# Reading a Nanobody Interface, One Replacement at a Time

The target is the TIGR03067 domain-containing protein from a Bacteroidota bacterium, and the binder is a nanobody.

Target sequence: MKLDGSWNAVDAQLGGQHIDEQYISEITLVVQNDNYESIFGGKIDKGTVKYFPYSIPMAVDMAATEGPNSGKIIKAIYKSSGGYLFVCYNITEGDRPKTFVSTPENQFYLVRYKRAQK

Starting nanobody, the first reference: QVQLQESGGGLVQAGDSLRLSCAASGRTSGVYIMGWFRQAPGKEREFVAASGVRTKYADSVKGRFTISRNNAKNTVYLQMNSLKPEDTAVYYCVAARYIGVNITPRESFYDYWGQGTQVTVSS

Here is the predicted structure of the unmutated complex.
Amino acid sequence: MKLDGSWNAVDAQLGGQHIDEQYISEITLVVQNDNYESIFGGKIDKGTVKYFPYSIPMAVDMAATEGPNSGKIIKAIYKSSGGYLFVCYNITEGDRPKTFVSTPENQFYLVRYKRAQK
Amino acid sequence: QVQLQESGGGLVQAGDSLRLSCAASGRTSGVYIMGWFRQAPGKEREFVAASGVRTKYADSVKGRFTISRNNAKNTVYLQMNSLKPEDTAVYYCVAARYIGVNITPRESFYDYWGQGTQVTVSS
């Protein structure tokens, strides 16, 4: 399973806290041909994706080449469930998440995406 | 909207320590990076320090200033040790709505700014 498509967040958690509904509409992910564009709060990161299709959970690395996060690799896991895409990112430059759980201790960024209509 | 409230500024002697605090209130979910800029009389505003996943310091304060935070209170602190007359400035608390690793020292990155607190270091 690849992430190709346009994705709008329907909820998100950072460090175990839900991100305010007002800001959820400002969270998008676009993936095309192993390239991504991620937007949060009007700030844009672009880069490349590398898939680990035999990992359990399925895993992806997002290597930022443009934007505030340039030069960093964000390790994530992902799954499709109930018509939604779930992505759990470790934004601390630490180890890849092993579960889709965001807590104050791990500071994981967990997003539930719906494919954009259009 | 996010409001930033600084406290802890004042007049001190060279060599003294001072601790600034900044509390964020309002819609703070998603305000991940908090930090400090300063502006000395007649100079441009400059980055001092910021904290998110990582911590970044301006070279001029490295080893003397320490930024820390209490995420449960949405509060950032700046412990300023070994103060010099050159540290005299208005110190502004800043915050950014950004979820990522890097700390950028550019002013335009920071969405929210406090009113500023004066720190004066006499020789």

Every complex here is a computed model, and every verdict on binding is a prediction drawn from such models, not a laboratory measurement.

## Step 1: Y32I

Tyr32 sits in CDR1, the first of the nanobody's three binding loops. If isoleucine takes its place, is the Y32I variant going to bind the target worse?

No, it is predicted to bind about equally well, and the reference stays as it is. In the reference, Tyr32 rests against the target's Leu14. Ile32 makes no lasting contact with the target at all. That the prediction hardly moves suggests the tyrosine was contributing little here.

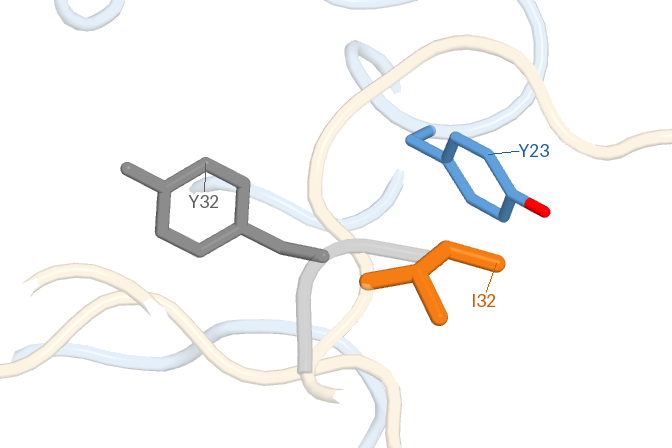
Y32I, with the old binder laid onto the new pose: the old side chain is gray, the new one orange and the target's Tyr23 blue. Only one of the repeated predictions is pictured each time, with dashes for its possible hydrogen bonds; the text follows the consensus of the predictions, so the two can differ.

## Step 2: R97F

Residue 97 lies in CDR3, the longest binding loop. Is R97F, which trades a charged side chain for an aromatic one, an upgrade over the reference?

Yes, the model expects a large upgrade, and R97F is carried forward. Arg97 touches the target's Tyr23 and forms a salt bridge with its Glu26. Phe97 gives up that salt bridge, keeps Tyr23, and adds the target's Ile27 and Phe40. The backbone hydrogen bond from residue 97 to the target's Lys43 survives. A likely reason is that a greasy aromatic ring suits these largely hydrophobic and aromatic neighbors better than a charge does.

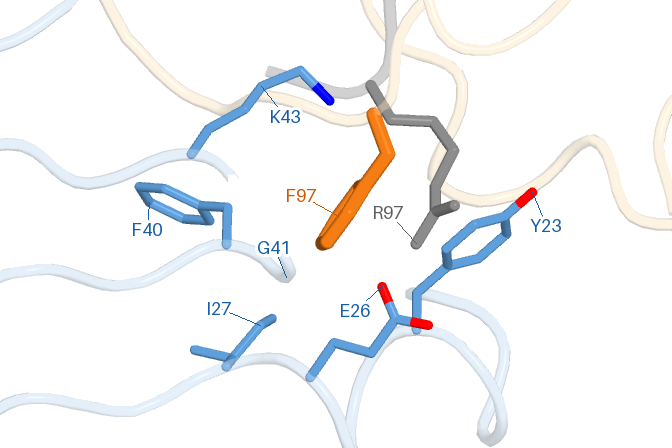
R97F beside the target's Tyr23, Glu26, Ile27, Phe40, Gly41 and Lys43.

## Step 3: N102K

Asn102 is also in CDR3. With a longer, positively charged lysine there, does the N102K variant still hold onto the target as well as before?

No, it is predicted to hold on far less well, so Asn102 stays. The asparagine side chain hydrogen-bonds to the backbone of the target's Pro68 and Ser70 and lies against Asn69 and Lys72. Lys102 keeps the backbone hydrogen bond to Asn69 and touches Pro68, but those side-chain hydrogen bonds are gone. Lysine's extra length and its positive charge, in a spot where the target already has Lys72, probably both count against it.

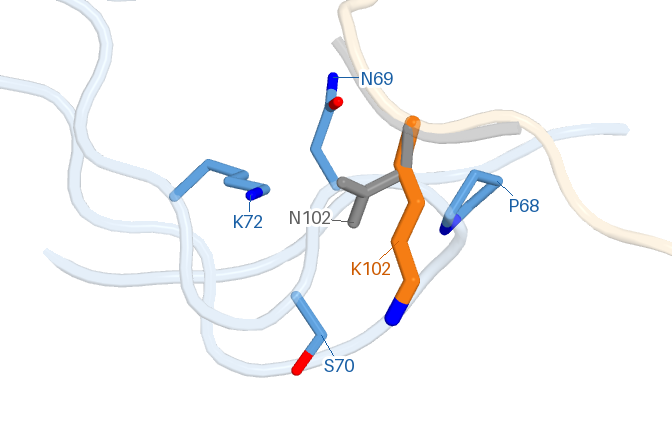
N102K beside the target's Pro68, Asn69, Ser70 and Lys72.

## Step 4: V101L

One position earlier in CDR3, Val101 could become leucine, a slightly larger residue of the same greasy kind. Is the V101L variant going to bind the target worse?

Yes, worse by prediction, and the valine is kept. Val101 touches the target's Asn69, Lys72, Ile91 and Glu93. Leu101 holds most of these and gains Thr92, but loses its side-chain contact with Asn69; the backbone hydrogen bond to Asn69 remains. The contact changes are small, so the explanation is tentative: the bulkier side chain may simply fit less neatly.

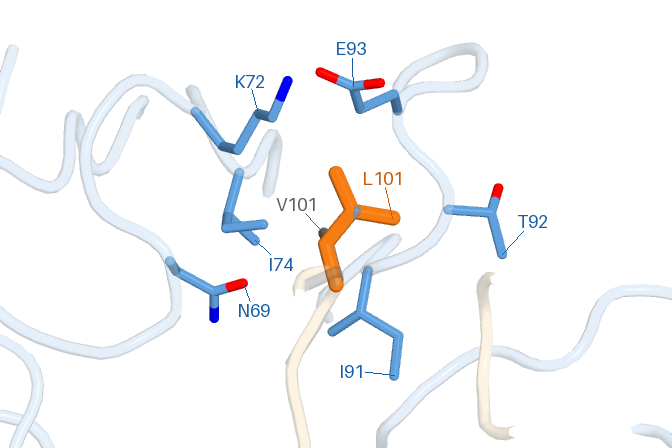
V101L beside the target's Asn69, Lys72, Ile74, Ile91, Thr92 and Glu93.

## Step 5: Y32I

The reference now carries Phe97, so the first replacement can be asked about again in new company. Is Y32I an upgrade this time?

No, the model again calls it a sideways move, and Tyr32 remains. In this reference Tyr32 touches the target's Leu14 and Ile91; Ile32 keeps only Leu14. Losing the ring costs little in the prediction, in keeping with a position that asks for no particular side chain.

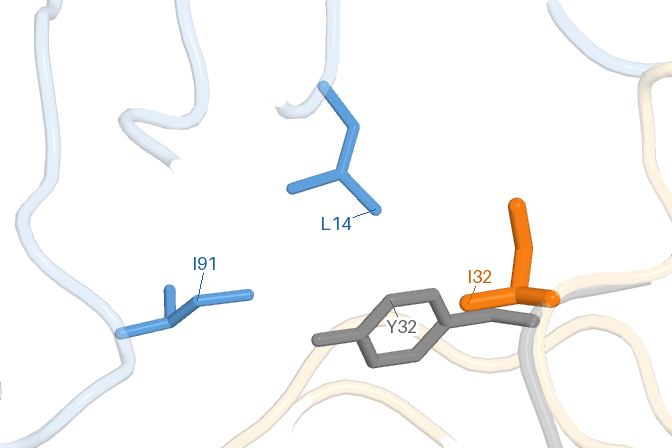
Y32I, modeled with Phe97 in place, beside the target's Leu14 and Ile91.

## Step 6: Y32K

What if position 32 takes a charge instead? Does the Y32K variant still hold onto the target as well as before?

Yes, just as well, according to the prediction, though no better, so the reference does not change. Lys32 still touches the target's Leu14, loses Ile91, and gains a hydrogen bond to Gln107. Lysine is long and polar enough to find that new partner, yet the gain seems only to offset what the tyrosine gave.

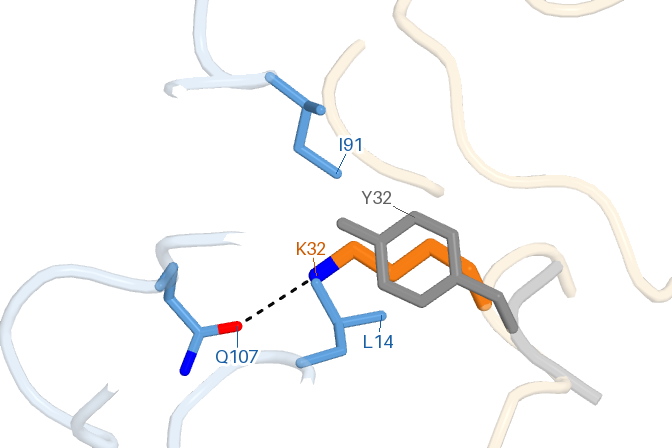
Y32K beside the target's Leu14, Ile91 and Gln107.

## Step 7: F97Y

Tyrosine is phenylalanine plus one hydroxyl group. Is the F97Y variant going to bind the target worse?

Yes, far worse by prediction, and Phe97 stays. The reference's Phe97 nestles against the target's Tyr23, Ile27 and Phe40. With Tyr97 the model no longer settles on a trustworthy arrangement, so there are no new contacts to read. One plausible reason is that the added polar group is unwelcome among such greasy neighbors.

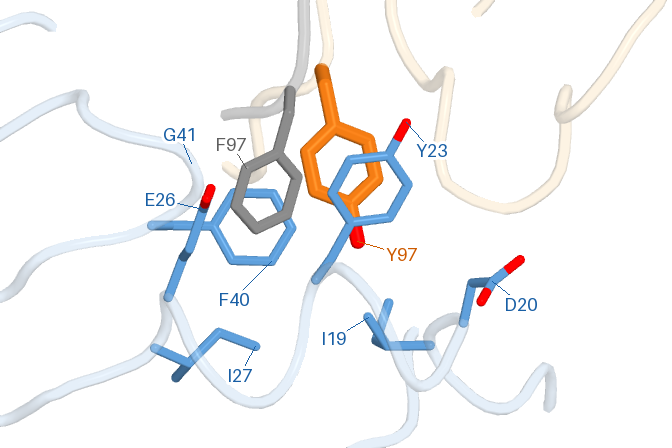
F97Y beside the target's Ile19, Asp20, Tyr23, Glu26, Ile27, Phe40 and Gly41.

## Step 8: Y98M

Next door in CDR3 is Tyr98. Is Y98M, which swaps the ring for a flexible, greasy chain, an upgrade?

No, it is predicted to be a severe downgrade, and the tyrosine is retained. Tyr98 touches the target's Phe40, Lys43, Asp45 and Pro68, and its side chain hydrogen-bonds to Asp45 and to the backbone of Asn69. The model finds no dependable placement for the Met98 variant. Methionine has neither the ring nor the hydroxyl, so this step cannot say which matters more.

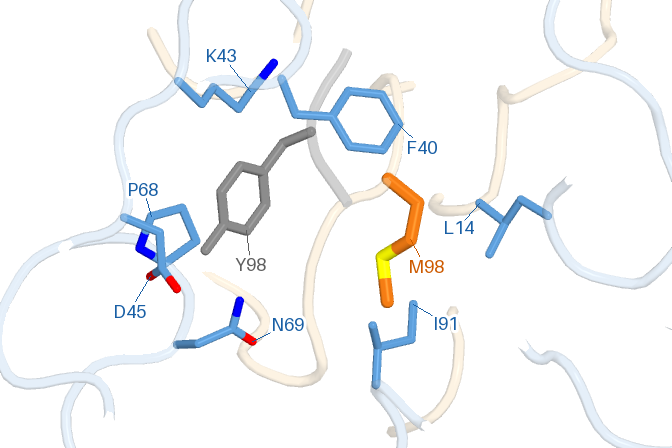
Y98M beside the target's Leu14, Phe40, Lys43, Asp45, Pro68, Asn69 and Ile91.

## Step 9: Y98W

Tryptophan keeps an aromatic side chain at position 98 but makes it larger. Does the Y98W variant still hold onto the target as well as before?

No, the prediction has it holding on far less well, so Tyr98 stays. Trp98 still touches the target's Phe40, Lys43 and Pro68, and adds Asn69. What disappears is the contact with Asp45 and both side-chain hydrogen bonds. Aromatic bulk alone, it seems, does not replace tyrosine's hydroxyl.

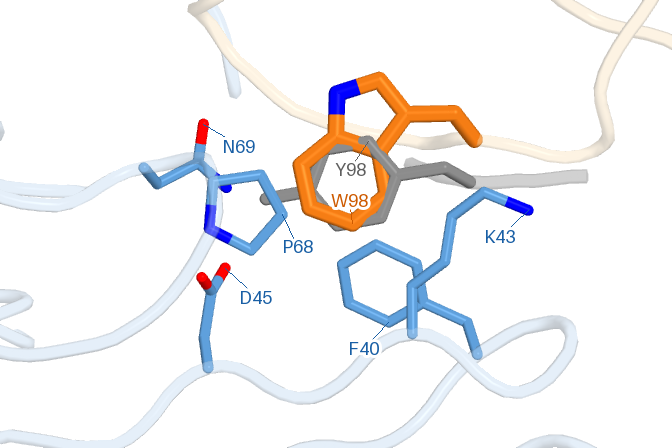
Y98W beside the target's Phe40, Lys43, Asp45, Pro68 and Asn69.

## Step 10: S108D

Ser108 lies late in CDR3. If it becomes a negatively charged aspartate, is the S108D variant going to bind the target worse?

No, better, the model predicts, and S108D joins R97F in the reference. Neither Ser108 nor Asp108 has a lasting contact with the target. The one change nearby is that the binder's Phe109 gains a backbone hydrogen bond to the target's Lys43. The replacement may act indirectly through its neighbor, but the contacts do not settle the matter.

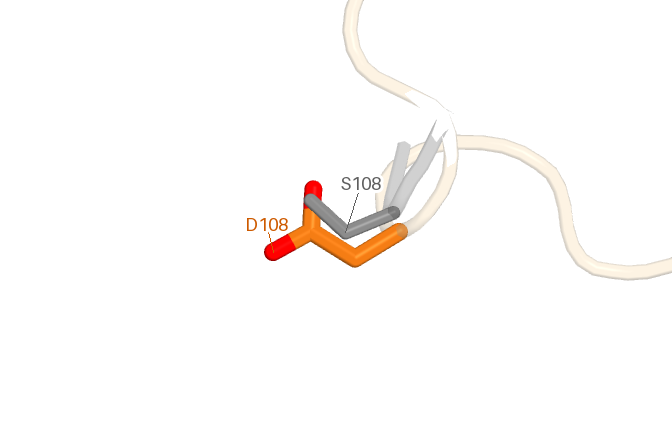
S108D, with no target residue close enough to be drawn.

## Step 11: Y98F

Phenylalanine is tyrosine without the hydroxyl. Is Y98F an upgrade?

No, it is a large downgrade in the prediction, and Tyr98 is kept. Phe98 touches the target's Phe40, Pro68 and Asn69, but loses Lys43, Asp45 and both of the tyrosine's side-chain hydrogen bonds. As the ring remains and only the hydroxyl is removed, this points to the hydroxyl as an important part of what Tyr98 offers.

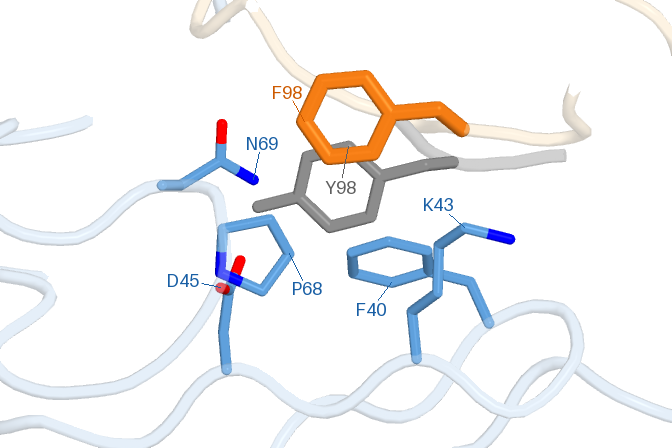
Y98F beside the target's Phe40, Lys43, Asp45, Pro68 and Asn69.

## Step 12: S29L

Back in CDR1, small, polar Ser29 could give way to greasy leucine. Does the S29L variant still hold onto the target as well as before?

No, it holds on far less well by prediction, and the serine stays. Ser29 lies against the target's Asp20 and shares a backbone-to-backbone hydrogen bond with it. Leu29 has no lasting contact with the target. A greasy side chain is probably a poor companion for the charged Asp20.

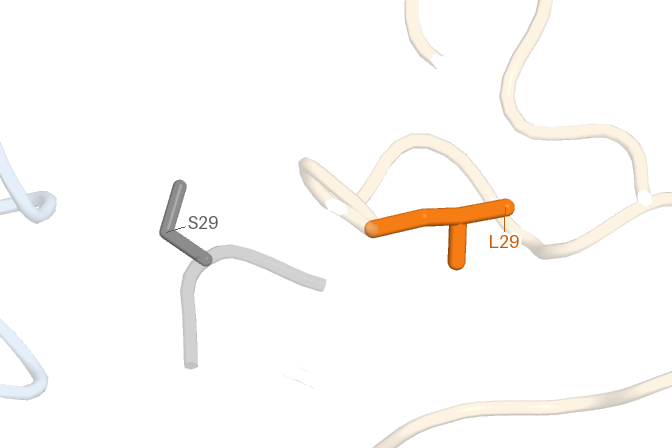
S29L, with the old binder laid onto the new pose and no target residue close enough to be drawn.

## Step 13: F97L

Leucine is greasy like phenylalanine, but smaller and not aromatic. Is the F97L variant going to bind the target worse?

Yes, much worse, the model expects, so Phe97 remains. Leu97 keeps the target's Tyr23 and the backbone hydrogen bond to Lys43, but no longer reaches Ile27 or Phe40. Greasiness alone appears insufficient; the breadth of the aromatic ring seems to matter too.

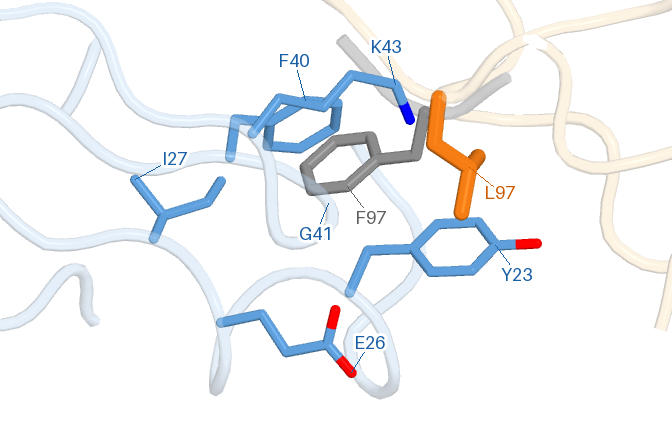
F97L beside the target's Tyr23, Glu26, Ile27, Phe40, Gly41 and Lys43.

## Step 14: S29R

Now position 29 takes a long, positively charged side chain. Is S29R an upgrade?

Yes, it is a predicted upgrade, and S29R is carried forward with R97F and S108D. Arg29 keeps the backbone pairing with the target's Asp20 and adds a salt bridge to it. Its side chain also hydrogen-bonds to the backbone of His18 and touches Ile19. Opposite charges offer a simple reason: arginine can meet Asp20 in a way serine cannot.

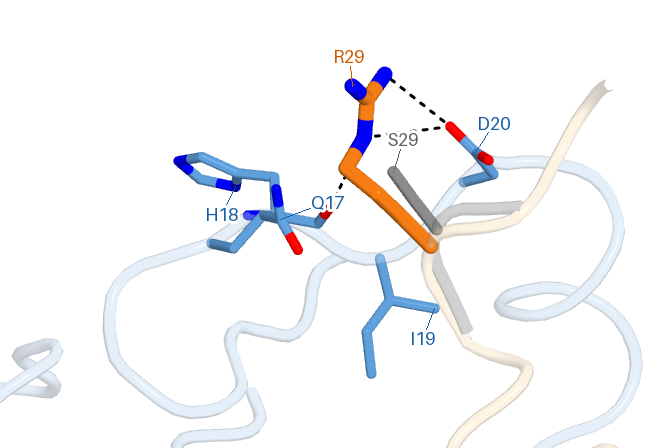
S29R beside the target's Gln17, His18, Ile19 and Asp20.

## Step 15: Y32M

Position 32 comes up once more, this time with methionine. Does the Y32M variant still hold onto the target as well as before?

Yes, just as well by prediction, but without a gain, so Tyr32 stays. Met32 touches the target's Leu14, as the tyrosine does, and also Ile91. The extra greasy contact seems to add little.

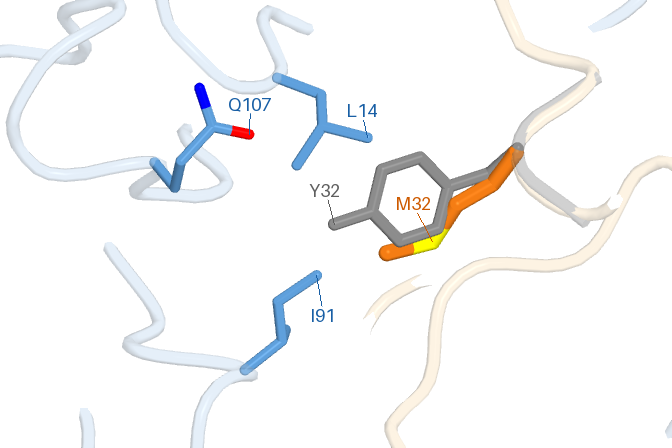
Y32M beside the target's Leu14, Ile91 and Gln107.

## Step 16: Y32V

Valine is smaller still. Is the Y32V variant going to bind the target worse?

No, about equally well, the model predicts, and the reference is unchanged. Val32 only grazes the target's Leu14, which Tyr32 touches more firmly. A short side chain reaches less, yet the prediction scarcely registers the loss.

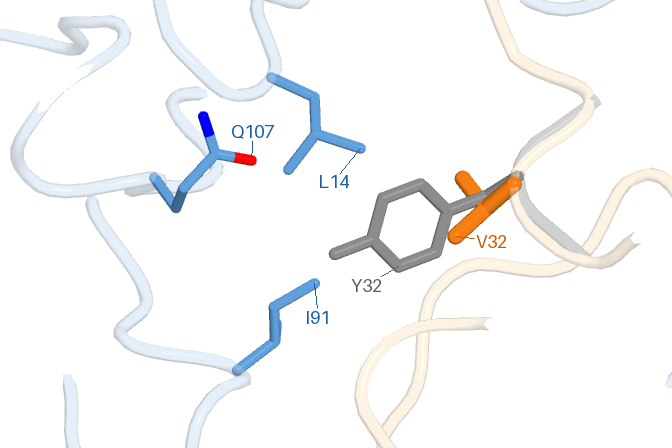
Y32V beside the target's Leu14, Ile91 and Gln107.

## Step 17: F97R

This replacement returns the starting residue to position 97, with Asp108 and Arg29 now in place. Is F97R an upgrade?

No, it is a predicted downgrade, and Phe97 stays. Arg97 regains the salt bridge with the target's Glu26 and touches Tyr23, Phe40 and Gly41, but it loses Ile27 and comes close to the like-charged Lys43. That repulsion, together with the lost greasy contact, may outweigh the salt bridge.

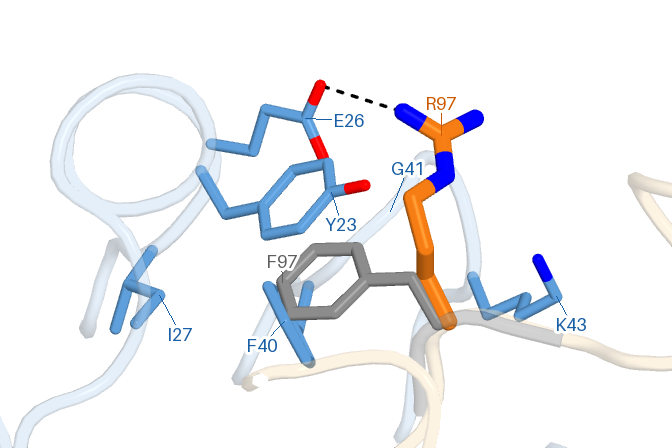
F97R beside the target's Tyr23, Glu26, Ile27, Phe40, Gly41 and Lys43.

## Step 18: F97M

Methionine is greasy and flexible, but has no ring. Does the F97M variant still hold onto the target as well as before?

No, it is predicted to hold on far less well, and the reference keeps Phe97. Met97 still touches the target's Tyr23 and Phe40 but loses Ile27, while the binder's Tyr112 loses its hydrogen bond to Tyr23. Once more, a greasy chain without an aromatic ring looks like a poor substitute.

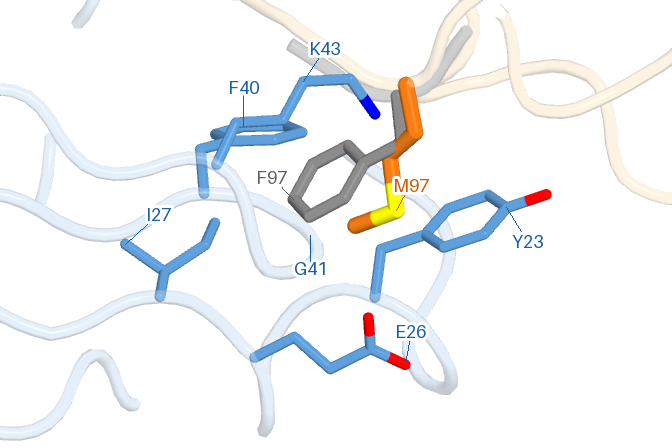
F97M beside the target's Tyr23, Glu26, Ile27, Phe40, Gly41 and Lys43.

## The design that remains

The overall best design carries R97F, S108D and S29R, and is predicted to bind far better than the starting nanobody.

Final sequence: QVQLQESGGGLVQAGDSLRLSCAASGRTRGVYIMGWFRQAPGKEREFVAASGVRTKYADSVKGRFTISRNNAKNTVYLQMNSLKPEDTAVYYCVAAFYIGVNITPREDFYDYWGQGTQVTVSS

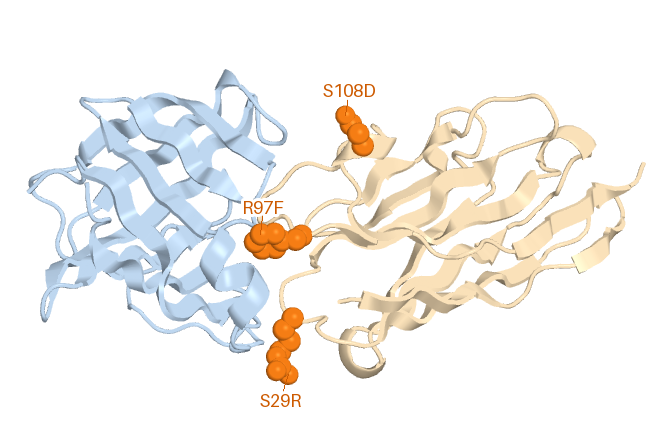
The whole final complex, with the target pale blue, the binder pale orange, and the side chains changed from the start shown as orange spheres.

## What this target wants from a binder

The predictions favor a CDR3 that fills the target's greasy patch and hydrogen-bonds at its edge. Position 97 wants phenylalanine, against the target's Tyr23, Ile27 and Phe40; tyrosine, leucine, methionine and arginine all fare worse there. Position 98 wants tyrosine, for its ring and its hydroxyl together, since phenylalanine, tryptophan and methionine all fall far behind.

Position 102 favors asparagine, whose compact polar side chain reaches the backbone of the target's Pro68 and Ser70; the lysine tried there does badly. Position 101 favors valine over leucine, the only alternative tried.

In CDR1, position 29 favors a positive charge facing the target's Asp20. Arginine improves on serine, while greasy leucine is best avoided. Position 32 is forgiving: isoleucine, lysine, methionine and valine all perform about like tyrosine, so it is an unpromising place to look for gains. Aspartate at position 108 is favored over serine, though the contacts leave the reason open.

The broader lesson is to match each side chain to its surroundings: an aromatic ring for the greasy patch, hydrogen-bonding groups where the target offers partners, and a positive charge opposite an acid but not beside a lysine.